# Tuning an antibody Fv against the toxin RelE

The starting design was an antibody Fv, a paired VH and VL, modelled against the addiction module toxin RelE from the Microgenomates group. All structures and binding outcomes here were computed, and none should be taken as a laboratory result. Residues are numbered sequentially along each chain, without an antibody numbering scheme.

Target sequence: MTTISFSKEAKKFLSKLNSADRNKIAKALKKISANPLVGEKLKGEYEGLFKLYAWPYRVIYGFEDTNKIVLVVTIGHRQGVYKK

Starting design: VH: QVQLVESGGGVVQPGRSLRLSCAASGFTFSNYRMHWVRQAPGKGLEWVAVIKDDGSKKYYTDSVKGRFTISRDNSKNTLYLQMNTLRAEDTAVYYCARGPHYRQIFGRGALDVWGKGTTVTVSS VL: DIQMTQSPSSLSASVGDRVTITCRASQSVYEFLNWYQQKPGKAPKLLIYAADKLQSGVPSRFSGSGSGTDFTLTISSLQPEDFATYYCQQGLLALTTFGGGTKVEIK

Modelled complex:
């Protein structure tokens, strides 16, 4: 079974959310646990990590296949990278 | 038993080329990212380049872009660094270093095995 | 690029001392911070990976802590074989970077 581990930053983010928003992220984590390759592969210098949206949040994670471990690297509100 | 052995260092004039090799043994070479790291005399460690396990991606520090090419031959368990247009500032000990297994996350970016290095001296 | 700043650049200490070396990243590297030891004329040796995980074969007097931008390597009781230069290194980006090093000298 896939184990989910969290960075200190990701734990802190989760602790600040209400139950409804935590549930959105929990649903995304269940998808990742069932299939760690479900996320979008990050490119460039972040290669080897994945992104999965749990709108309005995003989960950045890595997967270690040999030990079936997912590390949630960061969780955050959708980045405001769009231009007007 | 895990071992990296660099070769190909020497004394060369500025503008000349050298090709470094790193022979790997004791592990499945094709499963690991591989790095070159250099150290100028009396200075700190400077990362030079990395190549992905399958050779599909390569990254370089800015000072060597366009002059150095990292490559690998997984059938020969060998990492290479082609160094063209050498400058005095490239004088250093060059280390071959093993990065993480392609499936590892906790070891991301860690260099857990190092060769003893090969010395490159660029002088007129 | 992520700049890694180590402090101090050098220190003098006696056998048995507690030694603390710090490393600051110019942006968050999360837990992806590694520590190396290098003795004169030798290749570097990995001590700590993922901020606080001890590499196999490394004595328990070495420990790492921190996450994000601020990290610490601690040697709880300095031994004669620990006089060396120590480097931090961020492992988050493919374009990895080392700190400037901290030389630990015998007093």
């Amino acid at each position: 079974m896939t184990t989910i581990s969290f960075s200190k930053e990701a734990k802190k983010f989760l602790s600040k959310l209400n139950s409804a928003d935590r549930n959105k992220i929990a649903k995304a984590l269940k998808k990742i646990s069932a299939n760690p390759l479900v996320g979008e592969k990050l490119k460039g210098e972040y290669e080897g990590l994945f992104k999965l949206y749990a709108w309005p949040y995003r989960v950045i994670y890595g997967f270690e296949d040999t030990n079936k471990i997912v590390l949630v690297v960061t969780i955050g509100h959708r980045q405001g990278v769009y231009k007007k | 038993q895990v071992q990296l052995v660099e070769s190909g260092g020497g004394v060369v004039q500025p503008g000349r080329s050298l090709r470094l090799s790193c022979a790997a043994s004791g592990f499945t070479f094709s499963n690991y990212r591989m790095h070159w790291v250099r150290q100028a005399p009396g200075k700190g460690l400077e990362w030079v380049a990395v190549i992905k396990d399958d050779g599909s991606k390569k990254y370089y520090t800015d000072s060597v872009k366009g002059r150095f090419t990292i490559s690998r031959d997984n059938s020969k368990n060998t990492l290479y660094l082609q160094m063209n247009t050498l400058r005095a500032e490239d004088t250093a000990v060059y280390y071959c270093a093993r990065g993480p297994h392609y499936r590892q996350i906790f070891g991301r970016g860690a260099l857990d095995v190092w060769g003893k290095g090969t010395t490159v001296t660029v002088s007129s | 690029d992520i700049q890694m700043t180590q402090s101090p650049s050098s220190l003098s200490a006696s056998v048995g001392d507690r030694v603390t070396i710090t490393c600051r990243a110019s942006q968050s590297v999360y837990e992806f911070l590694n520590w190396y030891q290098q003795k004169p004329g030798k290749a570097p040796k990995l001590l700590i990976y993922a901020a606080d995980k001890l590499q196999s074969g490394v004595p328990s007097r070495f420990s790492g802590s921190g996450s994000g931008t601020d990290f610490t390597l601690t040697i709880s009781s300095l031994q004669p074989e620990d006089f060396a230069t120590y480097y931090c290194q961020q492992g988050l980006l493919a374009l990895t970077t080392f700190g400037g090093g901290t030389k630990v000298e015998i007093k």

The Fv sat across a set of target strands and their neighbouring loops. From CDR-H3, VH Ile105 and Phe106 lay on the strands around target Leu71, while VL Tyr30 and Phe32 covered the adjoining surface around target Val73. An acidic target loop formed another part of the site: its Glu47 made salt bridges with VH Arg33 and Lys52, its backbone accepted a hydrogen bond from VH Arg108, and its Glu45 and Tyr46 rested against CDR-L3.

## The acidic patches and the light chain

Round 1 made the edit VL L93R, which came out level with the starting design by the score. The leucine had rested against target Glu45 and Tyr46. Arginine, whose long stem can stand in for a hydrophobic side chain, kept both contacts and added a hydrogen bond to Tyr46. That bond may only have replaced one with water, and the edit was not kept.

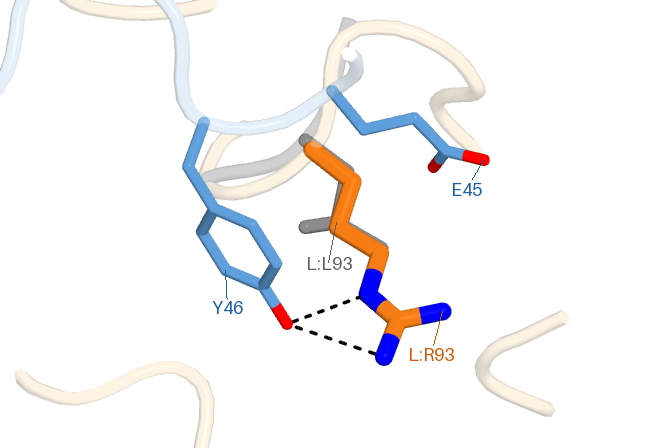
VL L93R beside target Glu45 and Tyr46, with the old side chain in gray, the new one in orange and the target's residues in blue. In every panel, a dashed line is a polar contact in that particular model; the text counts only contacts that most of the models share.

In round 2, VH H101R gave a design expected to be a much stronger binder. The histidine had made no lasting contact with the target, whereas arginine formed a salt bridge with target Glu64. Nearby, VH Arg103 also gained contact with target Leu37. A longer, reliably positive side chain probably suited this acidic stretch better than a short, mostly neutral one. This design became the current lead.

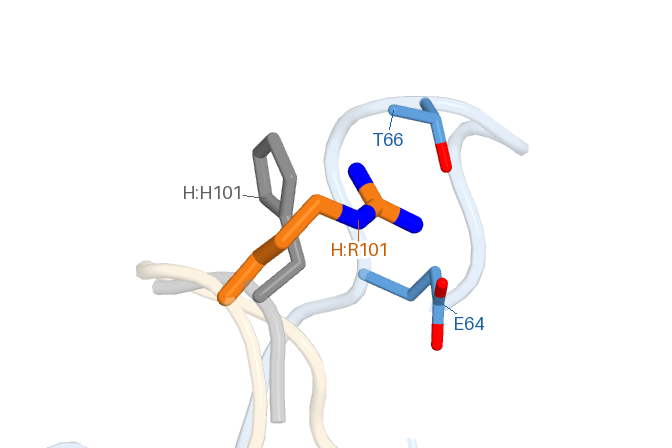
VH H101R with target Glu64 and Thr66.

Round 3 tried VL F32M, and predicted binding was essentially unchanged. Phenylalanine had touched target Leu71 and Val73, while methionine reached only Val73. A flexible hydrophobic side chain was apparently enough here, but it offered no advantage and was left behind.

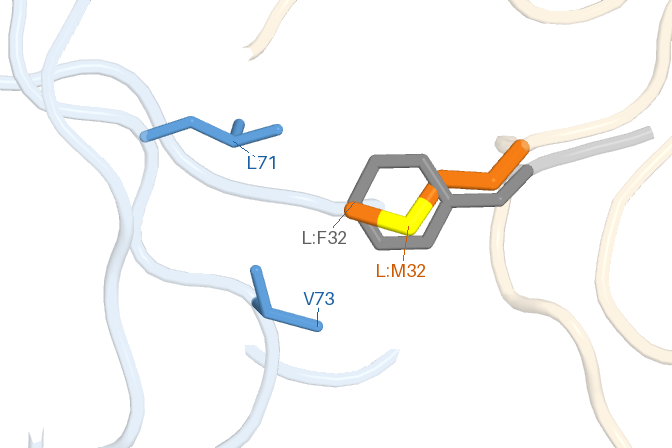
VL F32M with target Leu71 and Val73.

Round 4 paired VL L93I with VL L95Y, for a result on a par with the current lead. Isoleucine kept the leucine's contacts with target Glu45 and Tyr46. Tyrosine still lay against Glu45, though the backbone at VL position 95 lost its hydrogen bond to that residue, and VH Arg108 lost its bond to the Glu45 backbone. These bonds seemed to be dispensable, unless something else compensated. Neither edit was kept.

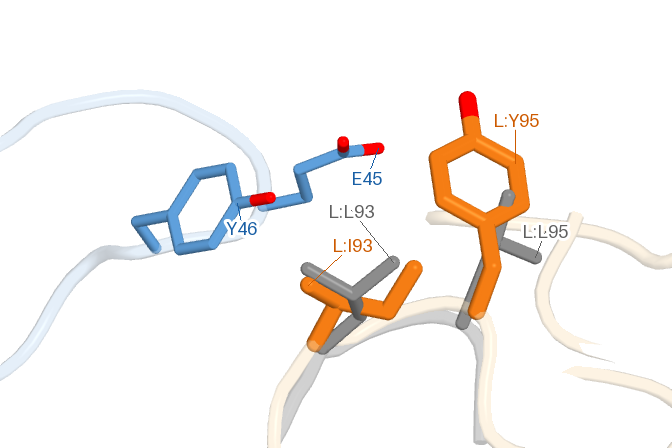
VL L93I and L95Y with target Glu45 and Tyr46.

## CDR-H3 and the surfaces around it

Round 5 reversed a charge with VH R103E, and the score hardly moved. Arginine had touched target Leu37 and Asp65, with a hydrogen bond between its backbone and that of Asp65. Glutamate kept the bond and exchanged Leu37 for target Phe63, while VL Leu95 lost contact with target Glu45. The edit also put a negative charge close to Asp65 without a net penalty, suggesting that charge was not this position's main contribution. The current lead stayed in place.

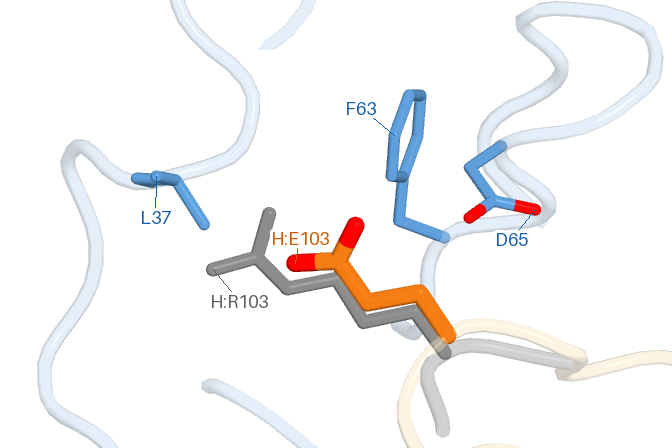
VH R103E with target Leu37, Phe63 and Asp65.

In round 6, VH F106D and VL F32I together were far inferior by the score. VH Phe106 had covered target Glu64, Ile69 and Leu71, and VL Phe32 had covered target Leu71 and Val73. The variant could not be placed reliably on the target, so its contacts were unknown. Putting aspartate on a hydrophobic patch next to a glutamate was a plausible cause, but the two edits were not separated. Both were dropped.

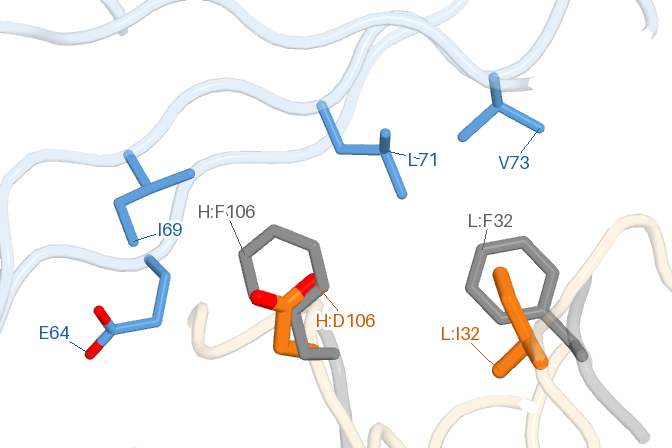
VH F106D and VL F32I with target Glu64, Ile69, Leu71 and Val73.

Round 7 combined VL F32M and VL L93R, and the pair was expected to bind about as well as the current lead. As before, methionine touched target Val73 but not Leu71, and arginine kept target Glu45 and Tyr46 while hydrogen bonding to the latter. Two individually neutral edits remained neutral together and were not carried forward.

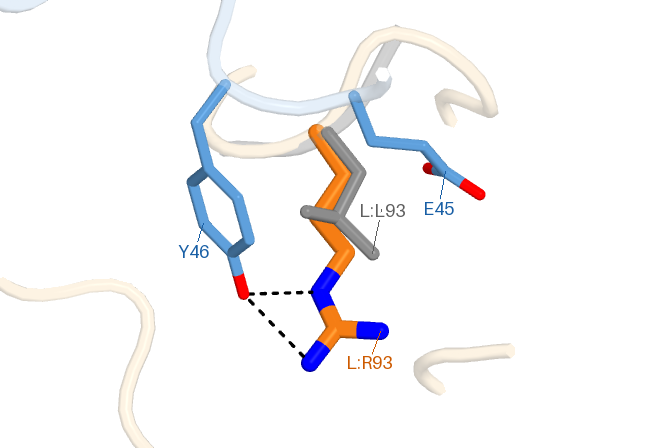
VL L93R with target Glu45 and Tyr46.

Round 8 introduced VH R103W and VL D52Q, giving what was expected to be a much weaker binder. Tryptophan touched target Glu64 but lost the arginine's contacts with Leu37 and Asp65, including the backbone hydrogen bond. VH Phe106 also came away from target Glu64 and Leu71, and VH Lys52 no longer lay closely against target Glu47. VL position 52 had no persistent target contact with either side chain. The bulky indole may have displaced CDR-H3, although the VL edit could not be excluded as a cause. Neither was kept.

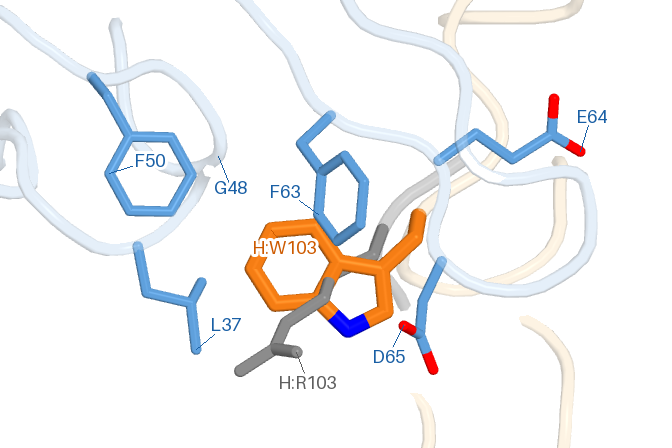
VH R103W with target Leu37, Phe50, Phe63, Glu64 and Asp65.

With VH Y102E in round 9, the design was superior by the score. Tyrosine had only grazed target Lys41 and Asp65, and glutamate merely brushed Asp65. Hydrogen bonds to target Glu45 from VH Arg108 and the VL Leu95 backbone were lost. These contacts did not explain the gain, though attraction to the nearby Lys41 was one possibility. The variant became the current lead, carrying VH H101R and Y102E.

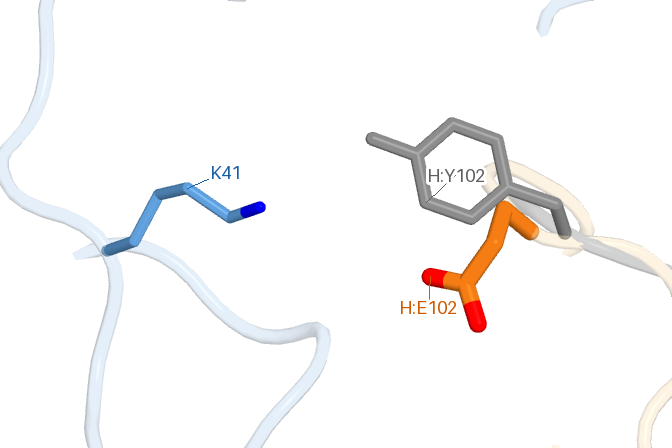
VH Y102E with target Lys41.

## CDR-L2 and the middle of CDR-H3

Round 10 tested VL K53R, which made no appreciable difference to the score. Neither lysine nor arginine held a contact with the target from this CDR-L2 position. Exchanging one positive side chain for another away from the interface presumably changed little, and the edit was set aside.

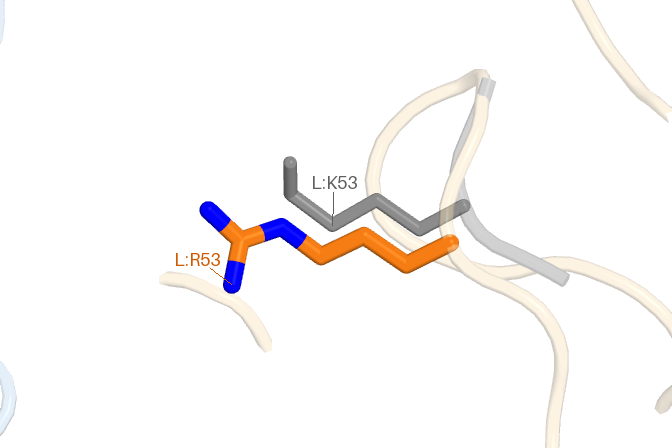
VL K53R, with no target residue near enough to be drawn.

In round 11, VH I105Y was expected to make a far weaker binder. Isoleucine had fitted against target Gly62, Phe63, Glu64 and Leu71. Tyrosine lost Phe63 and reached Val73 instead, keeping the other contacts and the backbone hydrogen bond to Glu64. A glycine in a strand can leave a shallow hollow, which a compact branched side chain probably filled better than a long ring with a polar tip. Isoleucine was retained.

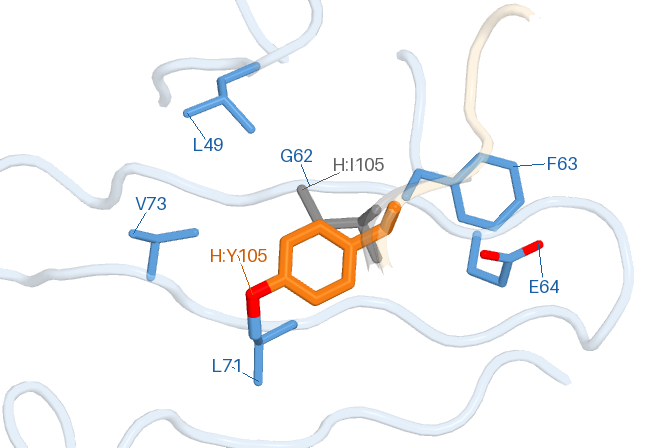
VH I105Y with target Gly62, Phe63, Glu64, Leu71 and Val73.

Round 12 brought together VH R103Y and VL A94P, and the design was expected to be a stronger binder. Tyrosine preserved the arginine's contacts with target Leu37, Phe63 and Asp65, along with the backbone bond to Asp65, and added target Phe50. Proline still touched target Glu45 but, having no amide hydrogen, gave up the alanine's backbone bond to it. Elsewhere, VH Arg108 regained its bond to the Glu45 backbone and VH Tyr59 lost contact with target Gly44.

The single aromatic ring may have fitted the hydrophobic cluster in a way that the larger tryptophan had not, and proline may have stiffened CDR-L3. Neither edit was tested alone, so the credit belonged to the pair. Both entered the current lead.

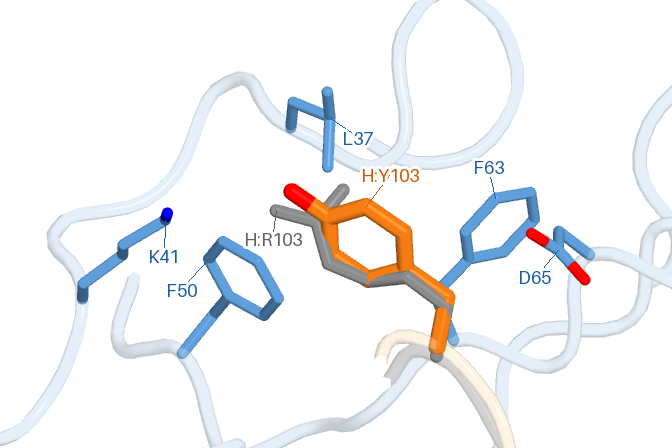
VH R103Y with target Leu37, Phe50, Phe63 and Asp65.

Round 13 changed VH E102H and was inferior by the score. In the model of the current lead, VH Glu102 now formed a salt bridge with target Lys41. Histidine lost that bridge and only skimmed target Asp65. Since glutamate had outperformed both tyrosine and histidine, a negative charge near Lys41 looked like the useful feature, and it stayed.

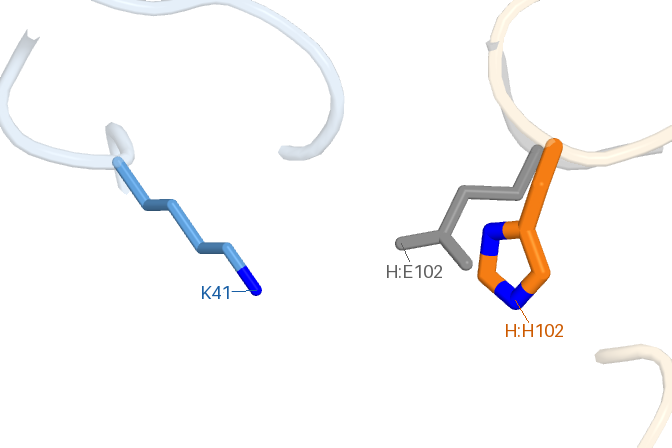
VH E102H with target Lys41.

## CDR-L1 and the flanks of CDR-H3

In round 14, VL E31Y with VL F32L was expected to bind much more weakly. Tyrosine stayed against target Ser7 but lost the glutamate's hydrogen bond to the target Lys8 backbone. Leucine held neither of the phenylalanine's contacts with target Leu71 and Val73. The effects spread: VL Ser67 left target Lys8, VL Leu93 left target Tyr46, and VH Arg108 lost its bond to target Glu45.

New contacts from VH Gln104 to the target Phe63 backbone and from VL Tyr30 to target Ser7 did not make up for this. The light chain seemed to have loosened its hold, though either edit could have been responsible. Both were discarded.

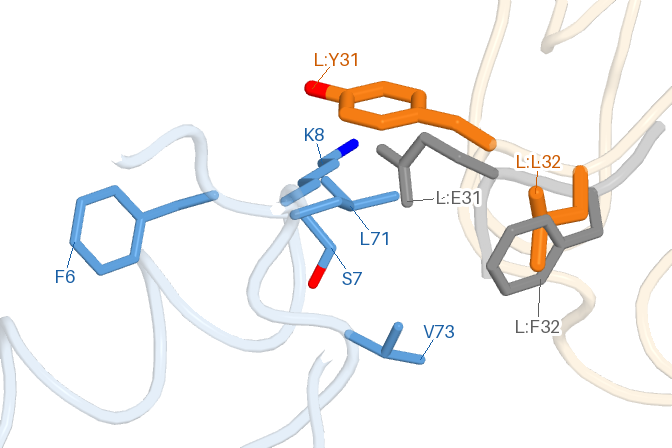
VL E31Y and F32L with target Ser7, Lys8, Leu71 and Val73.

Round 15 made the edit VH R108P, which was far inferior by the score. Arginine had hydrogen bonded to the backbone of target Glu45 and Glu47 and lain against target Leu49. No trustworthy bound arrangement emerged for the variant. Proline cannot donate those bonds and also restricts the backbone, so it may have both removed an anchor and reshaped CDR-H3. The arginine remained.

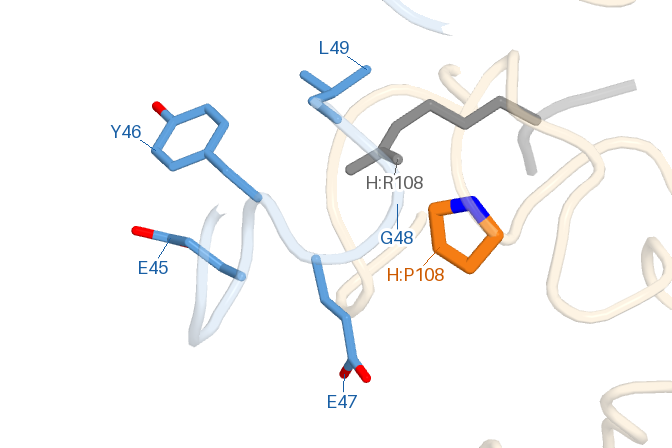
VH R108P, laid onto the earlier design's pose, with target Glu45, Tyr46, Glu47, Gly48 and Leu49.

Round 16 combined VH Q104H and VL Y30Q, and a much weaker binder was expected. VH Gln104 had lightly touched target Phe63 and Glu64, and histidine settled against Glu64. VL Tyr30 had spread over target Glu9, Val73 and Thr74, whereas glutamine hydrogen bonded to Glu9, kept Val73 and lost Thr74. VH Tyr59 gained a hydrogen bond to target Glu47, and VL Leu93 lost contact with target Tyr46. Losing the broad aromatic surface may have outweighed the new bonds, but the histidine's share was unknown. Neither edit was kept.

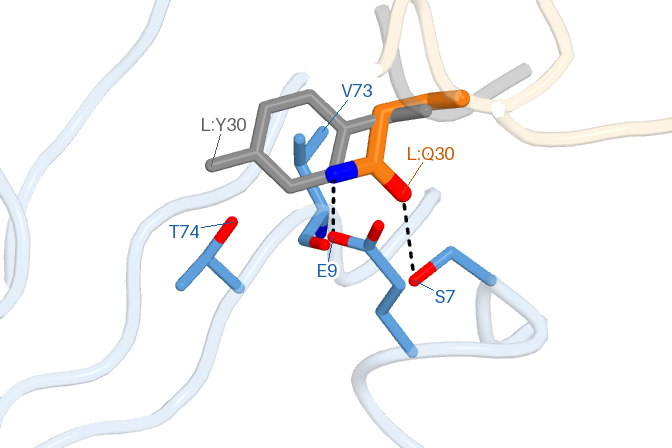
VL Y30Q with target Ser7, Glu9, Val73 and Thr74.

## What this RelE surface wants

The best design overall was the one from round 12, carrying VH H101R, Y102E and R103Y together with VL A94P. It was far superior to the start by the score, and its interface was predicted with confidence.

Final design: VH: QVQLVESGGGVVQPGRSLRLSCAASGFTFSNYRMHWVRQAPGKGLEWVAVIKDDGSKKYYTDSVKGRFTISRDNSKNTLYLQMNTLRAEDTAVYYCARGPREYQIFGRGALDVWGKGTTVTVSS VL: DIQMTQSPSSLSASVGDRVTITCRASQSVYEFLNWYQQKPGKAPKLLIYAADKLQSGVPSRFSGSGSGTDFTLTISSLQPEDFATYYCQQGLLPLTTFGGGTKVEIK

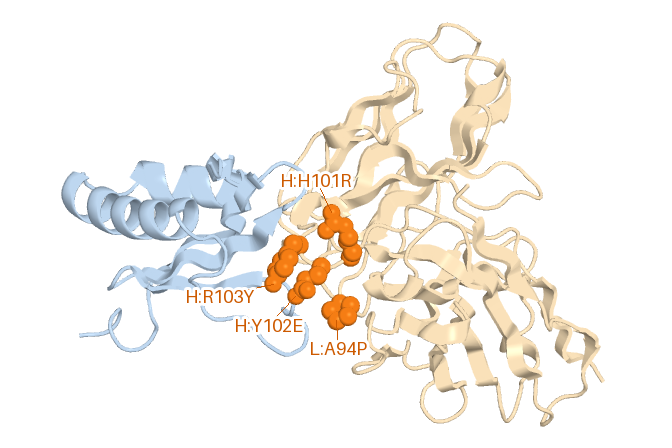
The whole final complex, with the target in pale blue, the binder in pale orange and the side chains that differ from the start as orange spheres.

The predictions favored a hydrophobic centre, with compact VH Ile105 over target Gly62 and Leu71, and VH Phe106 beside it on target Ile69 and Leu71. VL Tyr30 and Phe32 extended this cover over target Val73, with methionine an acceptable substitute at 32. VH Tyr103, adopted alongside VL Pro94, reached the cluster of target Leu37, Phe50 and Phe63.

Around that centre, they favored charges matched to local partners. VH Arg101 faced the target's acidic stretch, bridging to Glu64 at first and to Asp65 in the final model, where it also bonded to Thr66. VH Glu102 paired with target Lys41, and VH Arg33 and Lys52 with target Glu47. VH Arg108 and VL Glu31 supplied hydrogen bonds to the target backbone, while VL positions 53, 93 and 95 tolerated the changes tried without gain.

The clearest things to avoid, by these predictions, were tyrosine at VH 105, proline at VH 108 and losing the negative charge at VH 102. Aspartate at VH 106, tryptophan at VH 103 and the paired edits that stripped an aromatic ring from CDR-L1 also called for caution, although each of those changes was seen only alongside another.